# Reshaping a nanobody interface on a CS domain-containing protein

A lysine just past a short serine–aspartate loop marked this site on the CS domain-containing protein of Oxyrrhis marina. Its long side chain offered a nanobody both a hydrocarbon stem and a charged tip. All structures and binding effects described here were predicted by computation, and none was measured.

Target sequence: MAAPLADQGLYSEKPDVNVGRLATSVQERKEWVASVGHWREIETGVSFAESERRVTVYLPLPGIQDLPQGNICVWLTECSAEVRVVDLHGHNFVFAAPELYAPIDAEASEYRVGSDKVVLKLAKRASARGWDRWERIRR

Starting nanobody: QVQLQESGGGLVQAGGSLRLSCKASGITVSDYVMTWYRQAPGKERELVALINEDGDPATVDSVKGRFTISRDNVQNTVYLEMNNLKPEDTAVYYCNADELRGSSSYWGQGTQVTVSS

This is the structural model for those sequences.
Amino acid sequence: MAAPLADQGLYSEKPDVNVGRLATSVQERKEWVASVGHWREIETGVSFAESERRVTVYLPLPGIQDLPQGNICVWLTECSAEVRVVDLHGHNFVFAAPELYAPIDAEASEYRVGSDKVVLKLAKRASARGWDRWERIRR
Amino acid sequence: QVQLQESGGGLVQAGGSLRLSCKASGITVSDYVMTWYRQAPGKERELVALINEDGDPATVDSVKGRFTISRDNVQNTVYLEMNNLKPEDTAVYYCNADELRGSSSYWGQGTQVTVSS
Repeated sequence: MAAPLADQGLYSEKPDVNVGRLATSVQERKEWVASVGHWREIETGVSFAESERRVTVYLPLPGIQDLPQGNICVWLTECSAEVRVVDLHGHNFVFAAPELYAPIDAEASEYRVGSDKVVLKLAKRASARGWDRWERIRR
Repeated sequence: QVQLQESGGGLVQAGGSLRLSCKASGITVSDYVMTWYRQAPGKERELVALINEDGDPATVDSVKGRFTISRDNVQNTVYLEMNNLKPEDTAVYYCNADELRGSSSYWGQGTQVTVSS
């Protein structure tokens, strides 16, 4: 189920040297997702590190560093994050946070590929209460 | 030449404690995301804990509250303090260094941790 804020946001891609797929619309993303096939959730081993202004999410994906860049797609909005990985050892993987714990600045956020992991560097957006501390990744 | 040397593994009773060390040479640990992985027999290697360039730690839920990662920049060493160990924690523990701004990645040879019931 899509979060209400995810339908209102703009997707942005913040590639490093390993560029992921860019999606221009929610509809285009939905069509692509359906066309790929079955998706396995990335649940076990997800962790995050928090500083005052950033949340960095670590997604365990053994072997990801050897995967072609076009197989990694990242979508960020002010209120959501989604990572999809196609054909990692014959399987497709998804991490979805349709309602992030607190808003982010998607334009200042980025991702990178490390050894056996994908790293989401999410820039917090200040709220009326200042910089929210995250107790978890999802609301 | 970059080397990561793990130490501190061994045999321990359930409920016991161990402190793993990963001493680095050829790199400065604070320029890297330093990660502990583990691999049990017949299972895939799994991320356990890491400390990023800014010194912020992250741990997976299965060890949260029991394992603590830390870094000593003077000794160029990363530690994993493991408390309240369970038989399920039995594995070879590997230290990894990722230079995320570049593409450099380094692995140690691992240290065995065995937790008996």

Numbering runs sequentially along each chain, without an antibody scheme, and residues belong to the binder unless assigned to the target. Initially, target Lys117 formed hydrogen bonds with Thr35 and Tyr37 and a salt bridge with Asp98. Framework Arg45 paired with target Asp116, while Leu50, Asn52 and Ala58 of CDR2 gathered around target Tyr58. Each trial modified the incumbent, the best design up to that point.

## 1. Leu100Ile/Arg101Tyr

Predicted affinity fell sharply. In CDR3, Leu100 had rested against target Val119, and Arg101 had only grazed target Arg112. The variant had no reliable pose. Isoleucine branches closer to the backbone and may have fitted less well, but the two changes could not be separated.

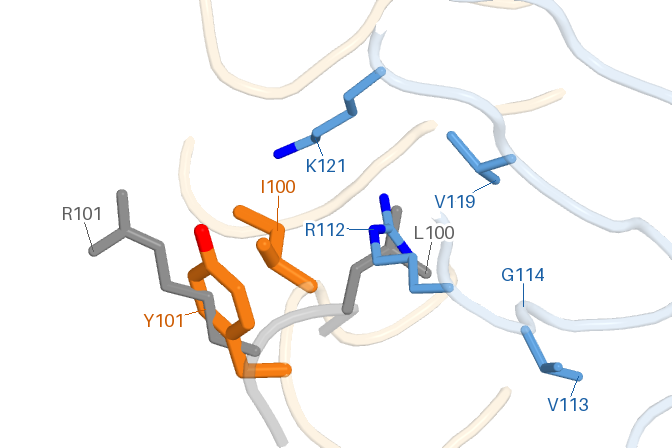
Leu100Ile/Arg101Tyr near target Arg112 and Val119, with old side chains gray, new ones orange and target residues blue. Throughout, dashed lines are the polar contacts of just the one model drawn; the text follows the consensus of the predictions, so the two can differ.

## 2. Asn52Gln/Pro57Thr

This CDR2 pair was predicted to weaken binding greatly. Asn52 had hydrogen-bonded to target Tyr58, whereas Pro57 merely brushed target Phe48 and Ala49. No convincing complex emerged. Glutamine retains the amide but holds it farther out, possibly overshooting the tyrosine.

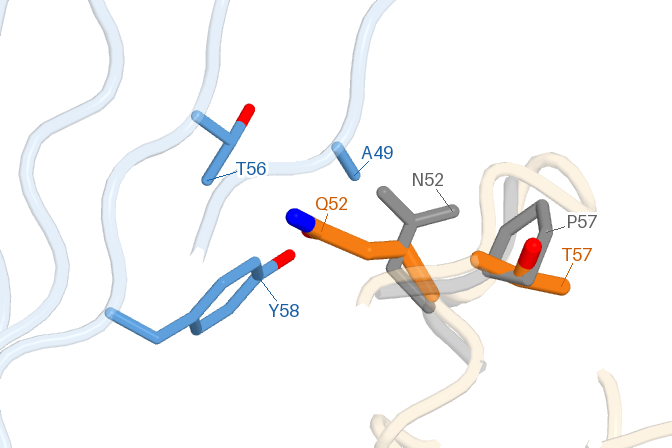
Asn52Gln/Pro57Thr laid onto the incumbent's pose, beside target Ala49 and Tyr58.

## 3. Asp98Gln/Ser105His

The variant underperformed badly in silico. Besides its salt bridge, Asp98 had packed on target Gly114 and Ser115 and hydrogen-bonded to that serine, as had Ser105. Removing the charge while adding a ring nearby plausibly disrupted this CDR3 network, and the binder could not be placed with confidence.

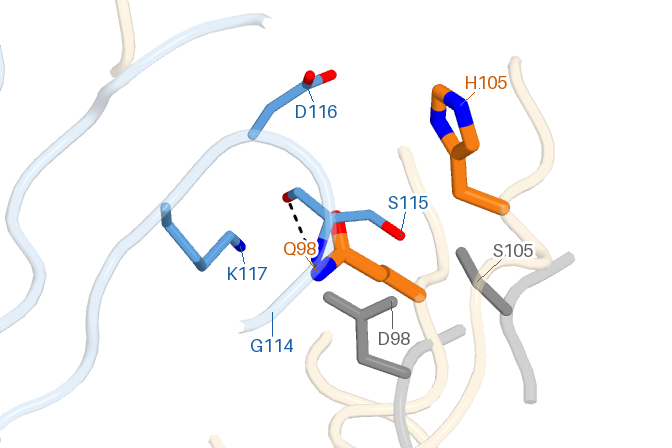
Asp98Gln/Ser105His beside target Gly114, Ser115, Asp116 and Lys117.

## 4. Asn52Leu/Ala58Trp/Thr59Val

These changes were predicted to destabilize the complex severely. Ala58 had nestled against target Phe48, Ala49 and Tyr58, where tryptophan may have lacked room. Leucine could not reproduce the hydrogen bond of Asn52, and Thr59 had scarcely reached target Ser47. The resulting pose was too uncertain to interpret.

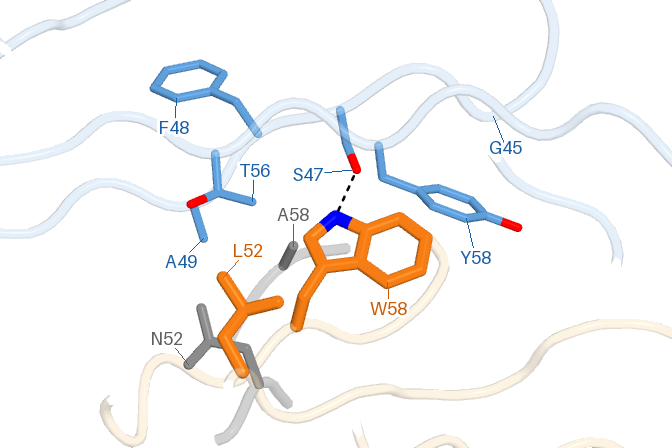
Ala58Trp and Asn52Leu near target Phe48, Ala49 and Tyr58.

## 5. Val33Leu/Asp56Asn

Predicted affinity rose, and this design became the incumbent. In CDR1, Val33 had hardly reached target Lys117, but the longer leucine packed against both it and target Tyr58. Thr35, Tyr37 and Leu47 also gained packing on the lysine.

In CDR2, Asp56 had skimmed target Ala49, Glu50 and Ser51, whereas asparagine hydrogen-bonded to the backbone of that glutamate. An amide can donate a hydrogen bond and avoids placing negative charge near an acid. Either change, or both, could have supplied the gain.

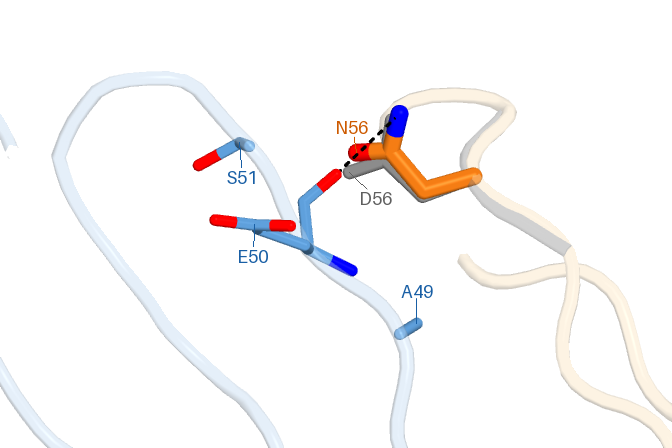
Asp56Asn beside target Ala49, Glu50 and Ser51.

## 6. Asn52Met/Pro57Lys/Asp98Ser

This was a far poorer predicted binder, with no dependable pose. Methionine gave up the amide that had bonded to target Tyr58, and serine lacked the charge that had paired with target Lys117. Either loss may have been costly, obscuring any effect of lysine at the peripheral position 57.

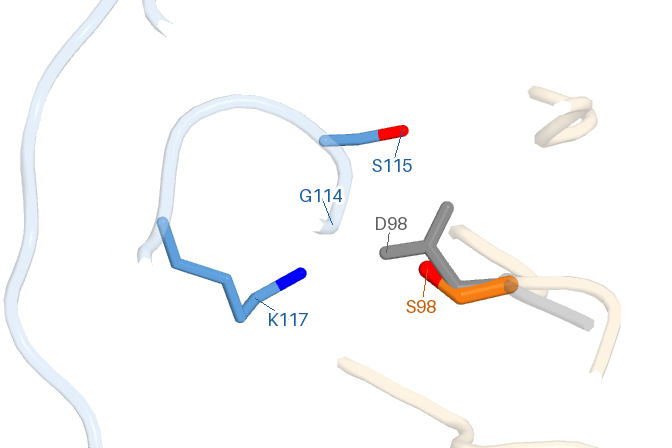
Asp98Ser laid onto the incumbent's pose, near target Gly114, Ser115 and Lys117.

## 7. Thr35Asn/Leu50Phe/Leu100Met

Predicted binding weakened markedly. Thr35 had packed on target Lys117, Leu50 on target Tyr58 and Leu100 on target Val119. Although chemically modest, the replacements reshaped all these surfaces at once, which may explain why no credible arrangement was found.

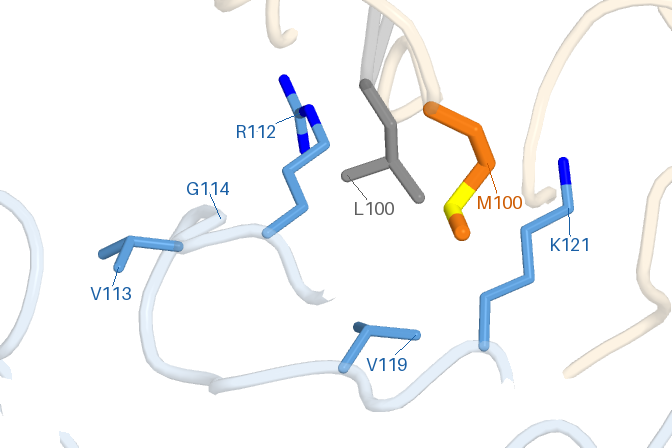
Leu100Met near target Arg112, Val119 and Lys121.

## 8. Asp54Glu/Ser105Asn

Predicted affinity dropped steeply. Glu54 nevertheless kept the salt bridge that Asp54 had made from CDR2 to target Arg54, and Asn105 still hydrogen-bonded to target Ser115. The losses lay elsewhere: Thr35 and Tyr37 stopped packing on target Lys117, and Asn96 lost a hydrogen bond to target Ser115. The larger side chains may have preserved their own contacts by displacing others.

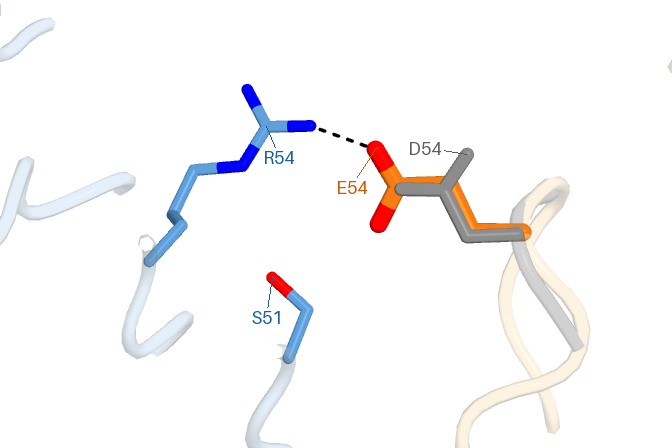
Asp54Glu beside target Ser51 and Arg54.

## 9. Leu33Met/Asp54Trp/Asn56Gln

The combination was predicted to be strongly destabilizing and yielded no trustworthy pose. Tryptophan could not retain the salt bridge to target Arg54. Methionine and glutamine also lengthened the side chains that had just gained contacts with target Tyr58, Lys117 and Glu50, perhaps spoiling their fit.

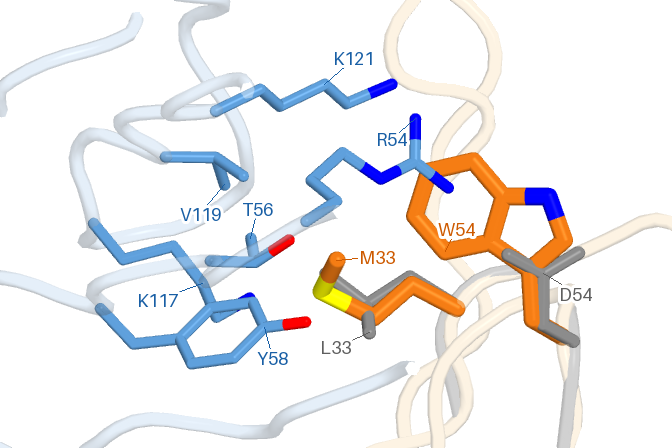
Leu33Met and Asp54Trp laid onto the incumbent's pose, near target Arg54, Tyr58 and Lys117.

## 10. Leu33Asp/Leu50Tyr/Asp98Tyr

In silico, this variant fell far below the incumbent. Aspartate put a charge where Leu33 had provided nonpolar packing, while tyrosines replaced Leu50 against target Tyr58 and Asp98 against target Lys117. Crowding and the lost salt bridge were plausible causes, but the binder's placement remained unresolved.

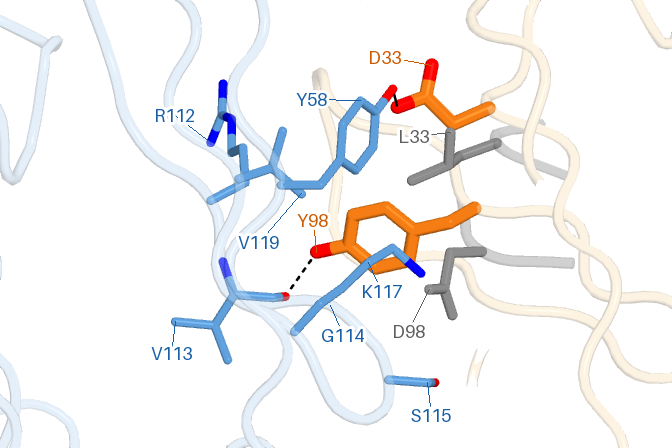
Asp98Tyr and Leu33Asp near target Tyr58, Ser115 and Lys117.

## 11. Leu33Phe/Pro57Leu

A large loss of affinity was predicted. Leu33 had fitted against target Tyr58 and Lys117, a space that may not have suited a rigid ring. Pro57 had made little contact, though replacing proline can loosen a loop. Without a reliable model, neither explanation could be preferred.

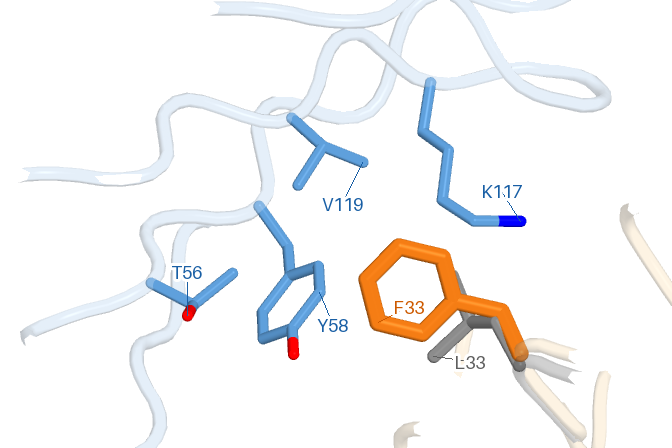
Leu33Phe near target Tyr58, Lys117 and Val119.

## 12. Thr35Tyr/Asp98Leu

The pair was predicted to weaken binding drastically, and no clear binding mode remained. Both original residues had contacted target Lys117. Tyrosine probably crowded it, while leucine could offer neither a countercharge nor side-chain hydrogen bonds to target Ser115.

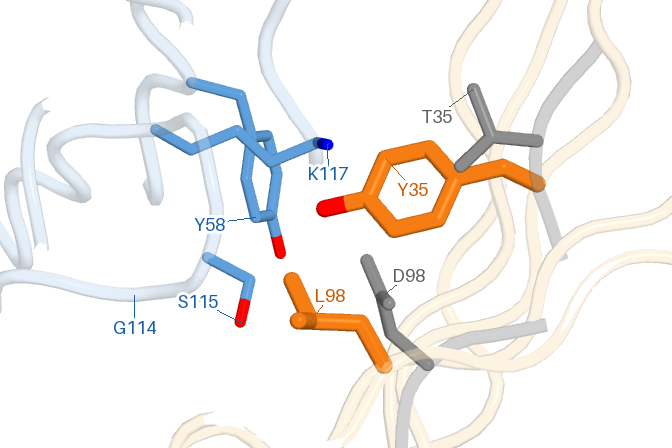
Thr35Tyr/Asp98Leu around target Ser115 and Lys117.

## 13. Asn56Leu/Leu100Tyr

This variant was a much poorer predicted binder. Leu56 traded the hydrogen bond to the backbone of target Glu50 for packing on target Ser51. Tyr100 left target Val119, hydrogen-bonding instead to target Glu110 and Lys121 and packing on target Arg112 and Lys121. Arg101 also gained a salt bridge to target Glu110. The new polar contacts, which would compete with water, apparently did not repay what was lost.

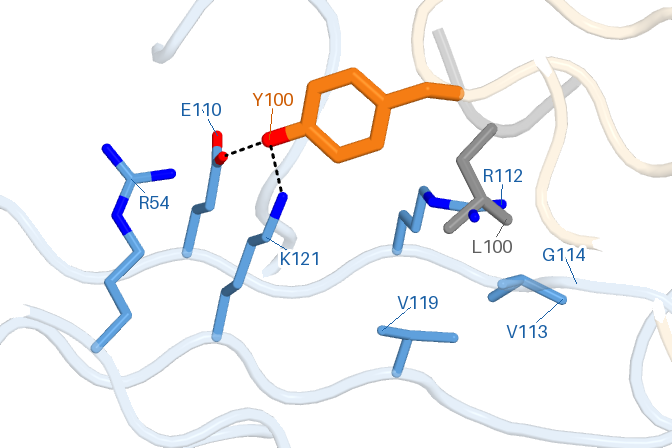
Leu100Tyr among target Glu110, Arg112, Val119 and Lys121.

## 14. Thr35Gln/Asn96Gln

Predicted affinity fell a long way. Thr35 had lain against target Lys117, and Asn96 in CDR3 had hydrogen-bonded to target Ser115. The glutamines left the pose uncertain, suggesting that polarity was insufficient if the side chains reached too far.

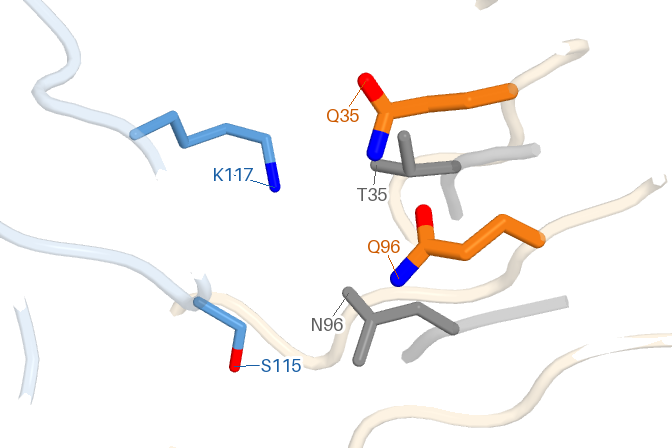
Thr35Gln/Asn96Gln beside target Ser115 and Lys117.

## 15. Asp54Tyr/Asn56Ser/Asp98Asn

The design underperformed heavily in silico, without a convincing pose. Asn98 preserved aspartate's shape but not its charge toward target Lys117. Tyr54 likewise could not form a salt bridge with target Arg54, and Ser56 may have been too short to reach the backbone of target Glu50. Charge at position 98 was therefore implicated without being isolated.

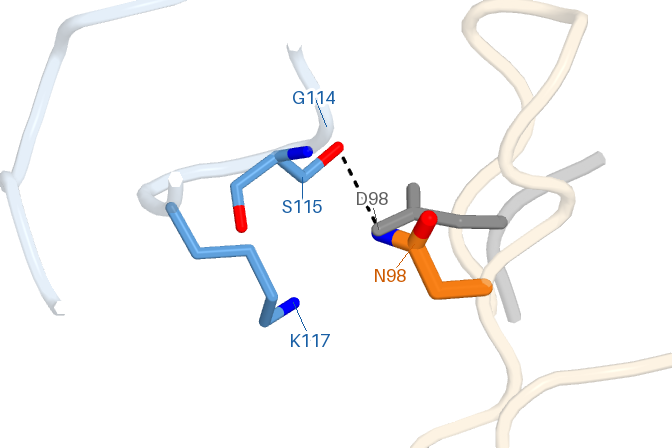
Asp98Asn near target Gly114, Ser115 and Lys117.

## 16. Pro57Thr/Glu99Tyr/Ser105Ala

These changes were predicted to strengthen binding, and all were carried into the new incumbent. Thr57 only brushed target Phe48 and Ala49, as proline had, and neither residue at CDR3 position 99 held a steady contact. Ala105 gave up the hydrogen bond to target Ser115, while Asn56 gained packing on target Ser51.

The contacts did not readily explain the improvement. Acceptance of Thr57 here did, however, point toward Asn52Gln as the likelier liability in trial 2.

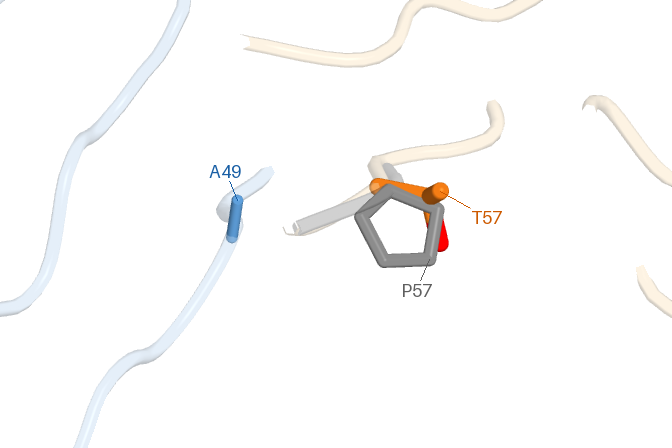
Pro57Thr beside target Ala49.

## 17. Asp54Asn/Arg101Thr

Predicted affinity fell. Neither position held a steady target contact before or after, since the earlier salt bridge from Asp54 was no longer persistent in this incumbent. Longer-range electrostatics or loop shape may have mattered, but the contacts offered no explanation.

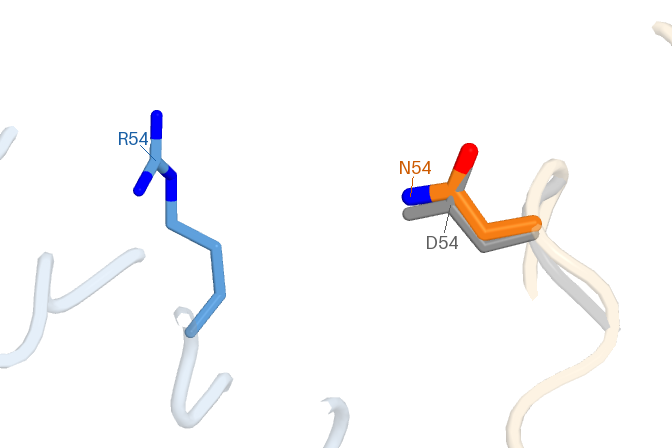
Asp54Asn near target Arg54.

## 18. Leu50Asp/Ala58Gly

Predicted affinity was essentially unchanged, and the incumbent stayed. Asp50 kept packing on target Tyr58 and added a hydrogen bond to it, while Gly58 lost alanine's packing. The pose shifted, bringing Leu47 against target Phe48, Ala49 and Tyr58. Meanwhile, Leu33 lost its packing on target Lys117, Thr35 its hydrogen bond to that lysine, and Tyr37 its bond to the backbone of target Ser115. Gains and losses appeared to cancel.

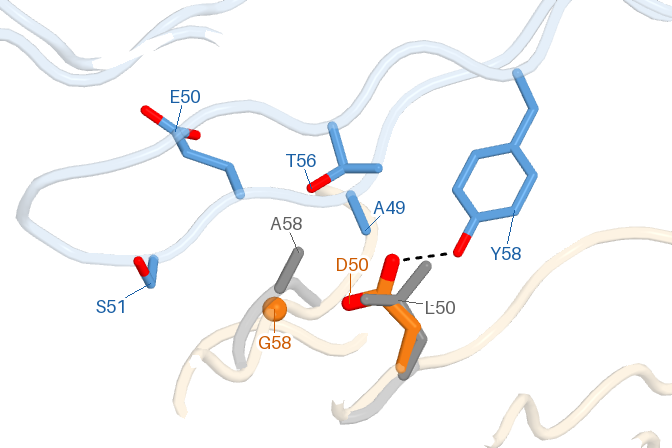
Leu50Asp/Ala58Gly near target Ala49, Glu50, Ser51 and Tyr58, with the old binder laid onto the new pose.

## The resulting design

The best design came from trial 16 and carried Val33Leu/Asp56Asn/Pro57Thr/Glu99Tyr/Ser105Ala. It was a far better predicted binder than the starting nanobody, with a confidently modelled interface.

Final nanobody: QVQLQESGGGLVQAGGSLRLSCKASGITVSDYLMTWYRQAPGKERELVALINEDGNTATVDSVKGRFTISRDNVQNTVYLEMNNLKPEDTAVYYCNADYLRGSSAYWGQGTQVTVSS

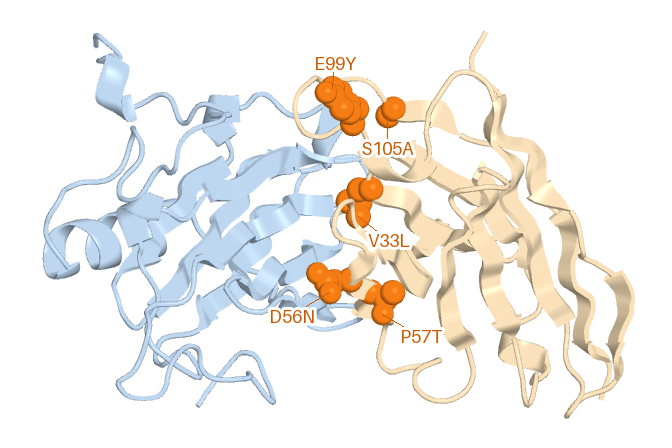
The final complex, with the target pale blue, the binder pale orange and side chains that differ from the start as orange spheres.

## What the target wanted

The predictions favored enclosing target Lys117, with packing from Leu33, Thr35, Tyr37 and Leu47, hydrogen bonds from Thr35 and Tyr37, and a short acid at position 98. Every variant replacing Asp98 or Thr35 fared much worse, although always alongside other changes. The adjoining target loop was held by Tyr37, Asn96, Asp98 and Trp107 at Ser115, and by Arg45 at Asp116.

Around target Tyr58, the models favored leucine at 33, a short amide at 52 and small, nonaromatic or aliphatic neighbors at 58 and 50, where a glycine–aspartate pair was also tolerated. Asn56 suited the backbone of target Glu50, Val60 covered target Gly45, and Leu100 lay against target Arg112 and Val119. Position 105 needed no hydrogen bond and appeared to prefer a small residue.

The predictions argued against new aromatic bulk at 33, 35, 50, 58, 98 or 100, against lengthening the short polar side chains, and against accepting new peripheral contacts at the expense of established ones.